A site made largely of β-strands asks a binder to satisfy several kinds of chemistry at once, because charged side chains, polar groups and small hydrophobic patches lie close together. The site considered here, on a Tat pathway signal protein from Hyphomicrobiales, mixed lysines, amides and aliphatic residues across its strands and adjoining loops.

The target sequence, which may represent one domain of the protein, was: MTFRFAPALAVLLLALPASAQETAPAAIPDPSLALELNALQQGESGCRVTFLATNGLGAPLERAAVEVALFDASGAIDRIVNLDFKALAEDKTKVLQFELSGLDCANLGRVLVNDIPACEGAGLEPGACLAGLTTSARPDIEFGV

The starting design, a helical minibinder of 63 residues, was: SGMTEAEYRERLADLREQMRQLQDPEVRAMVMRNGLTAAQYDRMFRDALAEYRAVAREARAAA

Structure prediction before any mutation:
Amino acid sequence: MTFRFAPALAVLLLALPASAQETAPAAIPDPSLALELNALQQGESGCRVTFLATNGLGAPLERAAVEVALFDASGAIDRIVNLDFKALAEDKTKVLQFELSGLDCANLGRVLVNDIPACEGAGLEPGACLAGLTTSARPDIEFGV
Amino acid sequence: SGMTEAEYRERLADLREQMRQLQDPEVRAMVMRNGLTAAQYDRMFRDALAEYRAVAREARAAA
Repeated sequence: MTFRFAPALAVLLLALPASAQETAPAAIPDPSLALELNALQQGESGCRVTFLATNGLGAPLERAAVEVALFDASGAIDRIVNLDFKALAEDKTKVLQFELSGLDCANLGRVLVNDIPACEGAGLEPGACLAGLTTSARPDIEFGV
Repeated sequence: SGMTEAEYRERLADLREQMRQLQDPEVRAMVMRNGLTAAQYDRMFRDALAEYRAVAREARAAA
């Protein structure tokens, strides 16, 4: 009564190369408060400075303020000013304009974040704004901590 | 959170100022020259308007 040995020809399907497809779901970015010095506009009474502020801290800012030291092109301190960003909702970007009286825009060489006198919001730890602070500048001006 | 009447007023004034700035064609041209897309800029306005309406509703309900 009938024999049947089928030789199982093992078709080697070697594993398809895993494209490096496991993009880890590290889609949650690190918390940030992003400040961009976007533009300087020379006026008759001073220099108008435009910032973009983006709240990526993961909670609303009910009040944010930064104190900046301004240095002239020679590296001497020009002034220290408080920039009040007020409220900034979660994941929002805000345009902020400040008038720097008596400043020639061409003489601004560096902006230093000297302090963060306000970082207020429910769900924010003390120092969240400083810890998440990122800075950039579109003009050729050093902007940082 | 329970804001005071003064805090609501300040917040609404800030949002009105944001919307006024975003309607200035010089502001639009300046920030878009520096890398913002029209879609990103228009989103900033829509977001400010939506937030203004939400805060105004909260202020009226708290009154």

All structures and effects on binding described here were computed, and none was tested by experiment. Each trial made one change to the working design, meaning the best variant up to that point, and was compared with it. The starting design was the first working design.

## Trial 1: Asp14Thr

With Asp14Thr, the design was expected to be a much weaker binder. Asp14, in the binder's first helix, had rested against target Lys86 and formed a salt bridge with target Lys94. The threonine variant could not be placed reliably on the target, plausibly in part because it lacked the carboxylate needed for that bridge.

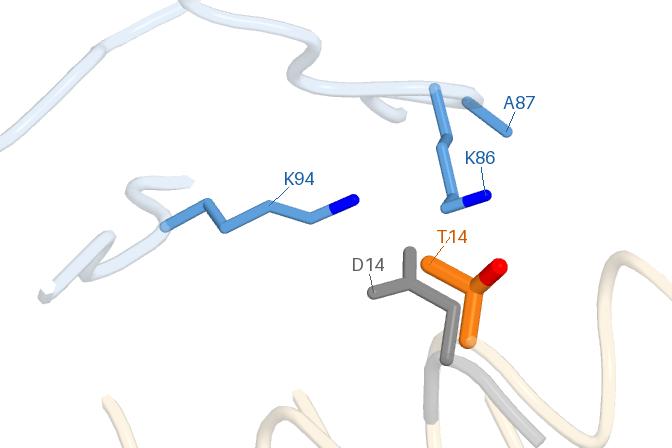
Asp14Thr is shown with the old side chain in gray, the new one in orange, and target Lys86, Ala87 and Lys94 in blue. Dashes in these pictures mark polar contacts in a single prediction; the text counts only contacts that most of the models share.

## Trial 2: Asp14Gln

Asp14Gln was also expected to give a much weaker binder. Glutamine can form hydrogen bonds, but it is longer than aspartate and offers no negative charge to the target's lysines. The model settled on no dependable binding arrangement, so the new contacts could not be assessed.

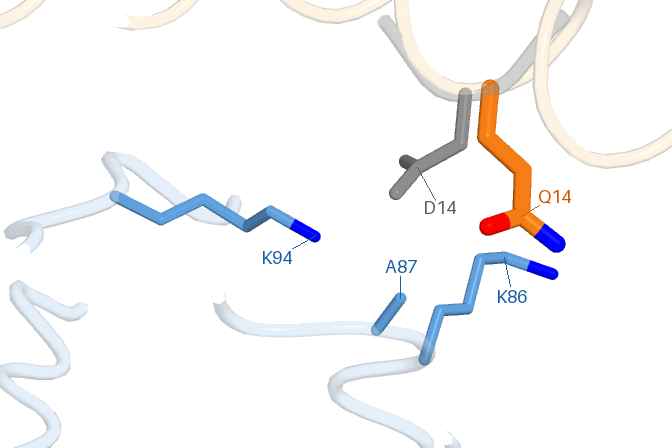
Asp14Gln is shown beside target Lys86, Ala87 and Lys94.

## Trial 3: Asp14His

A much weaker binder was predicted for Asp14His, and the placement on the target was again uncertain. A bulky, mostly neutral imidazole ring was probably a poor substitute for a compact anion next to target Lys86 and Lys94. The working design kept Asp14.

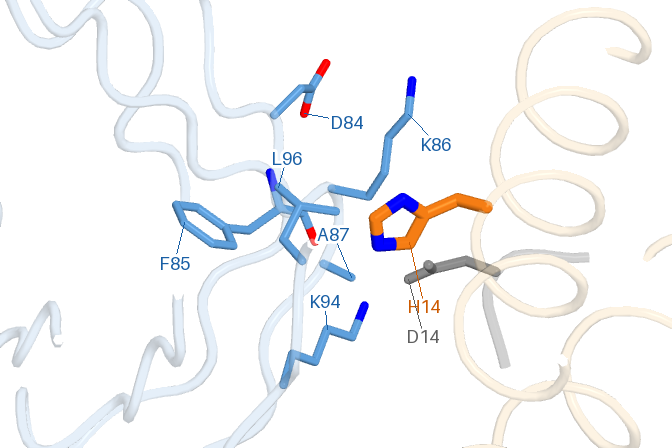
Asp14His is shown among target Asp84, Phe85, Lys86, Ala87, Lys94 and Leu96.

## Trial 4: Gln21Tyr

The Gln21Tyr variant was expected to be a weaker binder. Gln21, farther along the first helix, only grazed target Val95 and Gln97, and the larger tyrosine engaged them no better. Its rigid ring may have been unable to settle against this surface. Binder Gln18 gained a hydrogen bond to the backbone of target Val95, but that did not offset the loss.

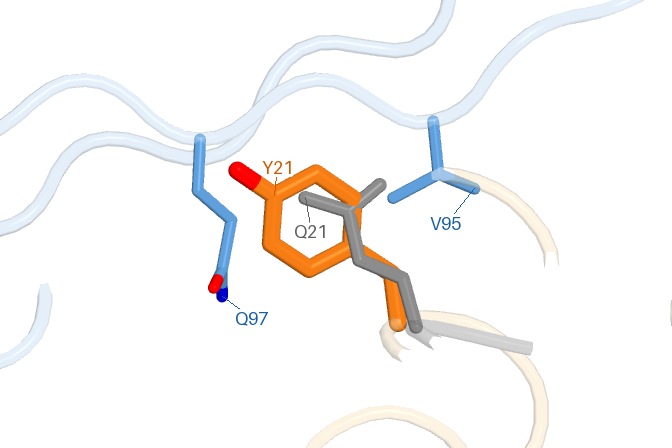
Gln21Tyr is shown with target Val95 and Gln97.

## Trial 5: Ser1Gln

Ser1Gln left predicted binding essentially unchanged. Neither side chain made a lasting contact with the target from this position at the binder's amino terminus, which was consistent with the neutral outcome. Ser1 was retained.

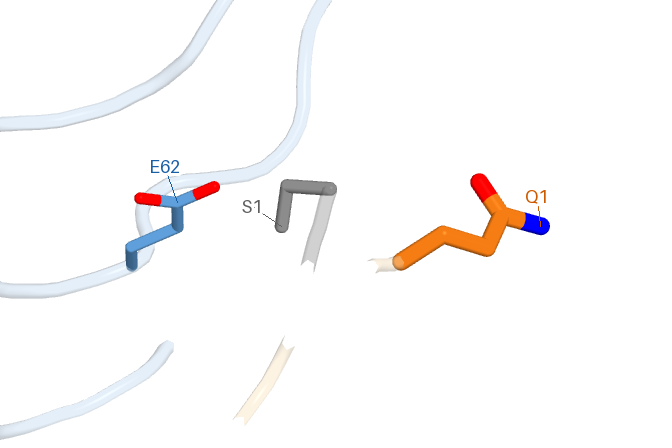
Ser1Gln is shown with target Glu62.

## Trial 6: Gly35Gln

Gly35Gln was expected to make the design a much weaker binder. Gly35, in the loop after the second helix, lightly brushed target Arg138, whereas the variant had no reliable bound position. Glycine permits backbone angles and tight spaces that other residues tolerate poorly, so adding a side chain may have disturbed the loop.

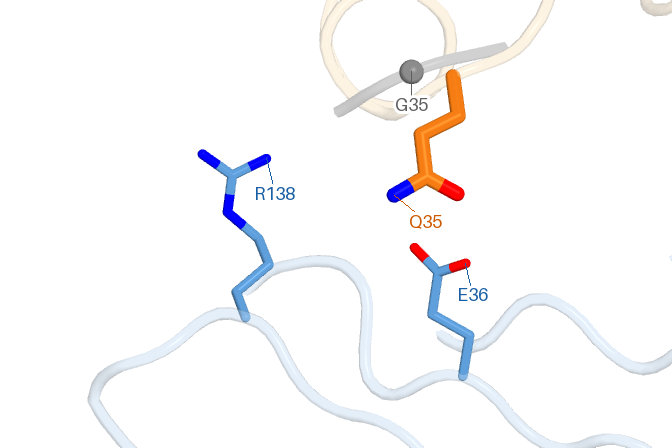
Gly35Gln is shown with target Glu36 and Arg138.

## Trial 7: Gln21Met

Gln21Met was expected to produce a much stronger binder. Where glutamine had only skimmed target Val95 and Gln97, methionine packed against both. Its flexible, nonpolar side chain could probably adapt to the valine and the methylene groups of the target glutamine in a way that neither an amide nor a tyrosine ring could. This variant became the working design.

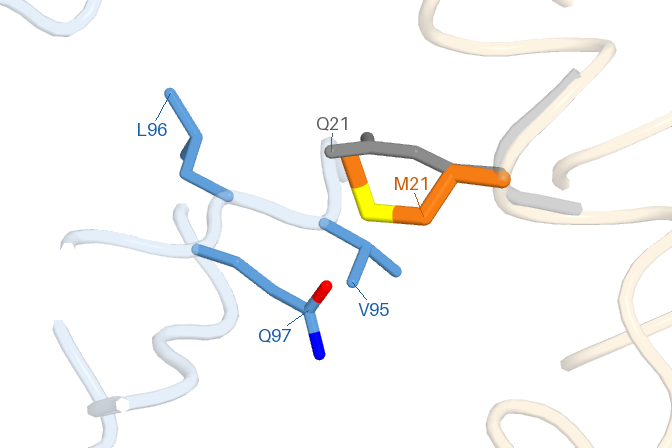
Gln21Met is shown alongside target Val95, Leu96 and Gln97.

## Trial 8: Asp14Glu

The design carrying Asp14Glu was expected to be a much weaker binder. Glutamate preserved the negative charge and the contact with target Lys86, yet the salt bridge to target Lys94 disappeared. The extra methylene group apparently carried the carboxylate out of position, suggesting that charge alone was insufficient.

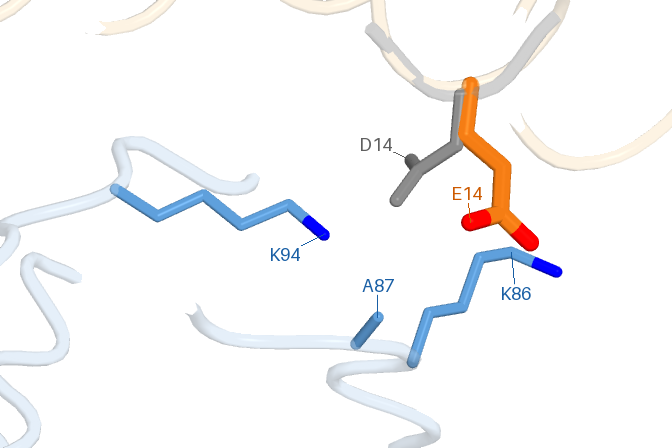
Asp14Glu is shown with target Lys86, Ala87 and Lys94.

## Trial 9: Glu10Asp

Glu10Asp was expected to yield neither a stronger nor a weaker binder. This first-helix position had no persistent target contact with either acid, so shortening the side chain had little to disrupt. Glu10 stayed in the working design.

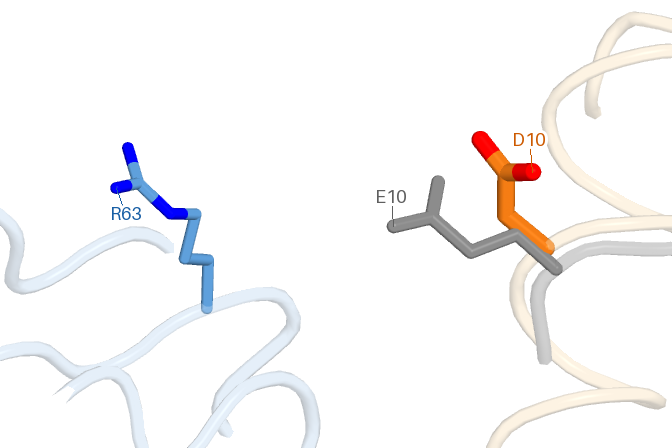
Glu10Asp is shown with target Arg63.

## Trial 10: Asp14Asn

For Asp14Asn, the expectation was a much weaker binder. Asparagine, close to aspartate in size but uncharged, still lay against target Lys86 and could not form the salt bridge with target Lys94. New packing of binder Met21 on target Leu96 and binder Leu36 on target Leu52 did not compensate. Together with the glutamate result, this implied that position 14 needed both the charge and the short reach of aspartate.

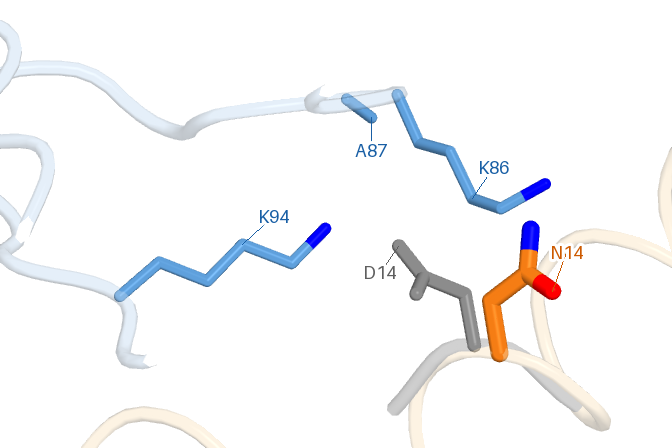
Asp14Asn is shown beside target Lys86, Ala87 and Lys94.

## Trial 11: Val31Asn

Val31Asn was predicted to give a much weaker binder. Val31, in the second helix, had packed against target Asn38, while asparagine made only glancing contact with target Asn38, Thr50 and Val95. Binder Leu36 again picked up a contact with target Leu52. A likely cost was placing an amide in a partly nonpolar setting without hydrogen bonds to replace those it made with water.

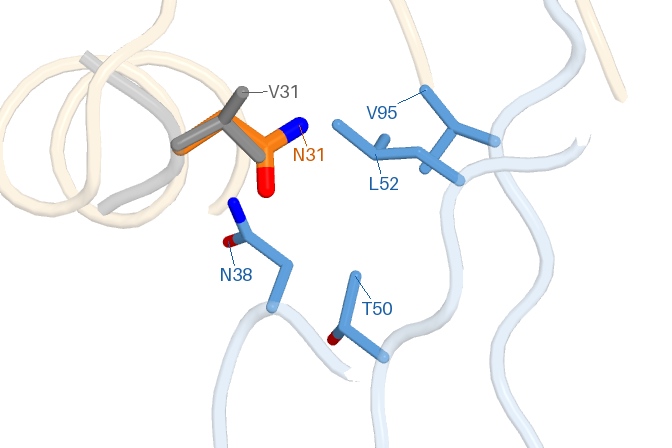
Val31Asn is shown among target Asn38, Thr50, Leu52 and Val95.

## Trial 12: Val31Leu

With Val31Leu, the design was expected to be a stronger binder. The side chain's packing shifted from target Asn38 to target Val95. Leucine reaches farther than valine, and trading a polar neighbor for a hydrophobic one probably accounted for the gain. The change joined Met21 in the working design.

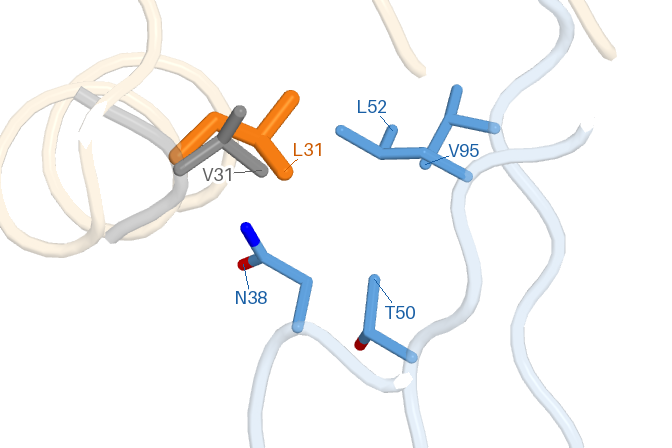
Val31Leu is shown among target Asn38, Thr50, Leu52 and Val95.

## Trial 13: Gly35Glu

A much weaker binder was expected from Gly35Glu. Glutamate replaced the glycine's faint contact with target Arg138 with a salt bridge, so the contacts alone did not explain the result. Since glutamine had also fared badly here, the loop's apparent need for glycine may have outweighed the new charge pair.

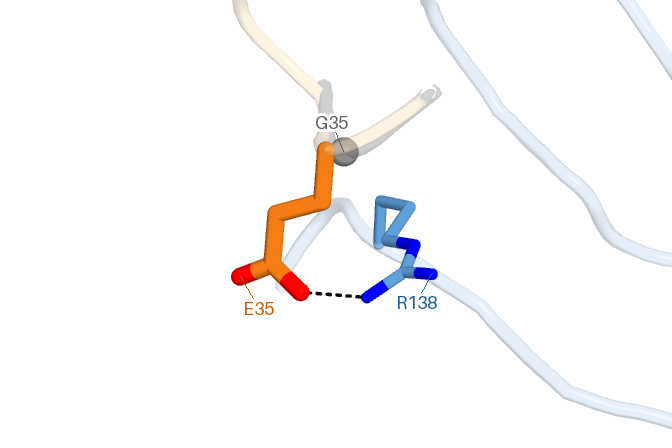
Gly35Glu is shown with target Arg138.

## Trial 14: Asn34Glu

The Asn34Glu variant was expected to be a much weaker binder. At the end of the second helix, Asn34 had formed hydrogen bonds with both the backbone and the side chain of target Asn38. Glutamate lost these and merely leaned against target Asn38 and Arg138, although the hydrogen bond from its own backbone to Arg138 survived. A longer side chain that cannot donate hydrogen bonds was presumably unable to reproduce the amide's fit.

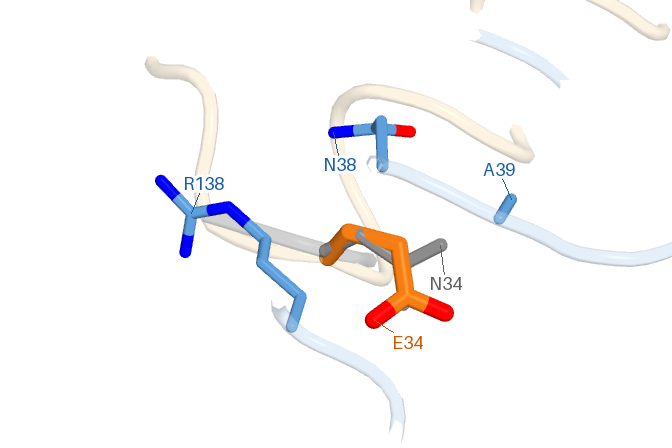
Asn34Glu is shown beside target Asn38, Ala39 and Arg138.

## Trial 15: Met44Ile

Met44Ile was expected to bind about as well as the working design. From the third helix, both side chains packed against target Thr93 and Val95, suggesting some tolerance for different hydrophobic shapes. A salt bridge also appeared between binder Glu10 and target Arg63, without any net predicted benefit. Met44 was kept.

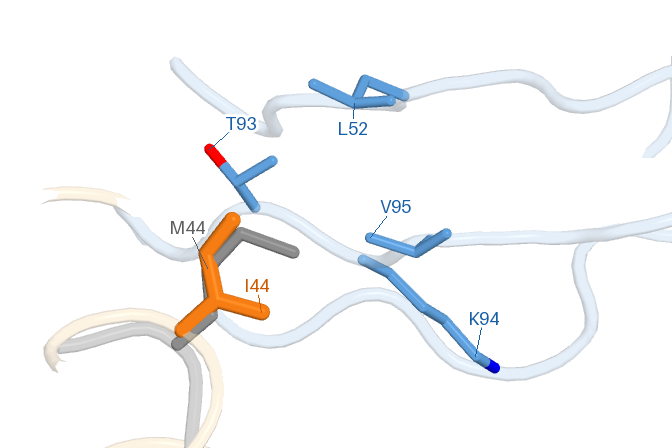
Met44Ile is shown with target Leu52, Thr93, Lys94 and Val95.

## Trial 16: Asp47Gly

Asp47Gly was expected to result in a weaker binder. Asp47, in the third helix, had rested against target Lys92, which glycine scarcely reached. The loss could have reflected reduced packing, removal of a negative charge near the lysine, or glycine's tendency to destabilize helices, and the trial did not separate these.

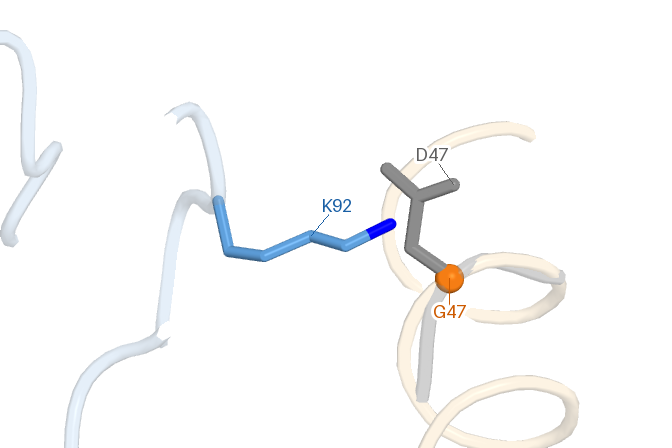
Asp47Gly is shown with target Lys92.

## Trial 17: Gln18Val

The prediction for Gln18Val was a much weaker binder. In the working design, Gln18 of the first helix lay against target Lys94 and Val95 and formed a hydrogen bond with the Val95 backbone. The variant could not be positioned with confidence. Valine's short, branched side chain has no group to make that bond, which probably contributed.

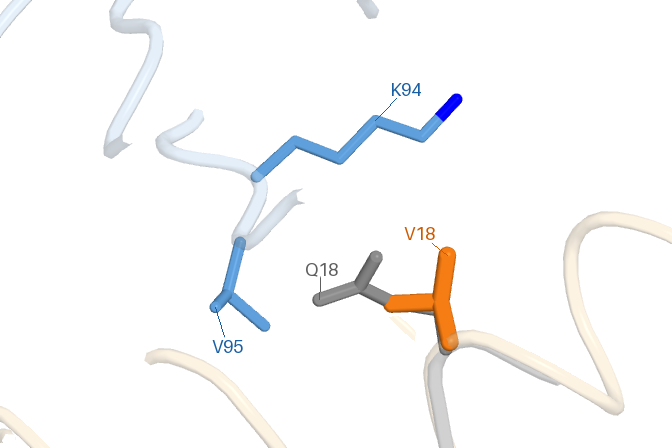
Gln18Val is shown with target Lys94 and Val95, with the variant overlaid on the working design's pose.

## Trial 18: Leu22Phe

Leu22Phe was expected to make a weaker binder. Both residues packed against target Val95 from the end of the first helix, but with phenylalanine present, binder Met44 lost its own contact with that valine. The larger ring may have crowded a patch shared by several side chains. Leu22 was retained.

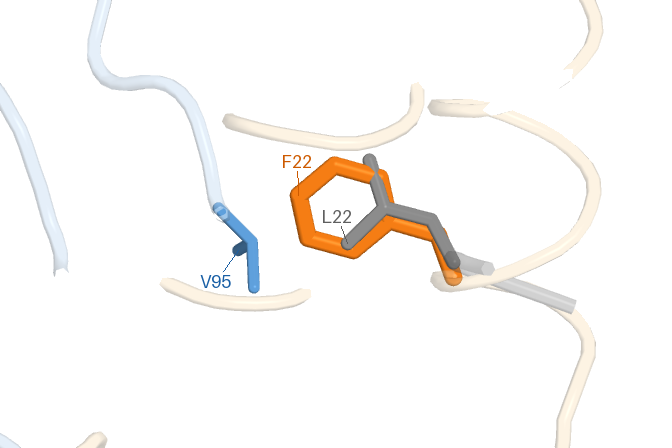
Leu22Phe is shown with target Val95.

## The final design and what the predictions favored

The best design overall carried Gln21Met + Val31Leu and was expected to be a much stronger binder than the starting design. Its interface was modeled with confidence.

Its sequence was: SGMTEAEYRERLADLREQMRMLQDPEVRAMLMRNGLTAAQYDRMFRDALAEYRAVAREARAAA

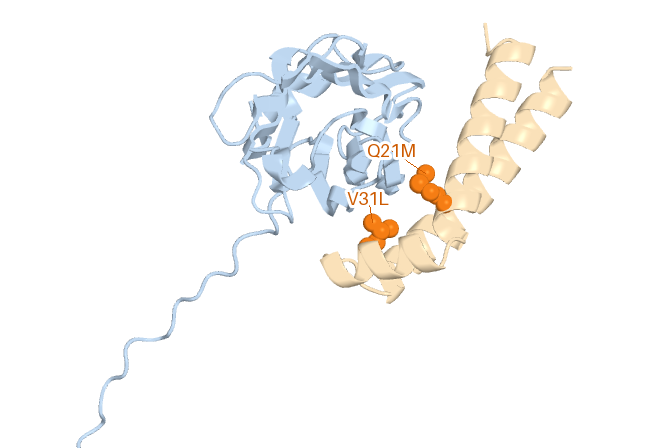
The whole final complex is shown with the target in pale blue, the binder in pale orange, and the side chains changed by Gln21Met + Val31Leu as orange spheres.

The predictions favored a binder that gathered nonpolar, nonaromatic side chains around target Val95. Binder Met21, Leu22, Leu31 and Met44 converged there from all three helices, with Met21 also covering target Gln97 and Met44 covering target Thr93. Isoleucine served about equally well at position 44, whereas tyrosine at 21, phenylalanine at 22 and asparagine at 31 were disfavored. Fit appeared to matter more than bulk.

Around that patch, the models favored polar groups with the appropriate reach and chemistry. These were aspartate at binder position 14 for the salt bridge to target Lys94, glutamine at 18 for the backbone of target Val95, and asparagine at 34 for target Asn38. Every replacement tried at these positions carried a large predicted penalty, even glutamate or asparagine in place of aspartate. Aspartate was also preferred to glycine at 47, beside target Lys92. Binder Arg11, against target Ala87, and binder Met30, against target Ala39, Gln41 and Thr50, completed the interface but were not varied.

The predictions also favored keeping glycine at binder position 35, even over a residue that offered a salt bridge. Overall, they rewarded closer hydrophobic packing around target Val95 while the surrounding polar contacts and the loop were left intact.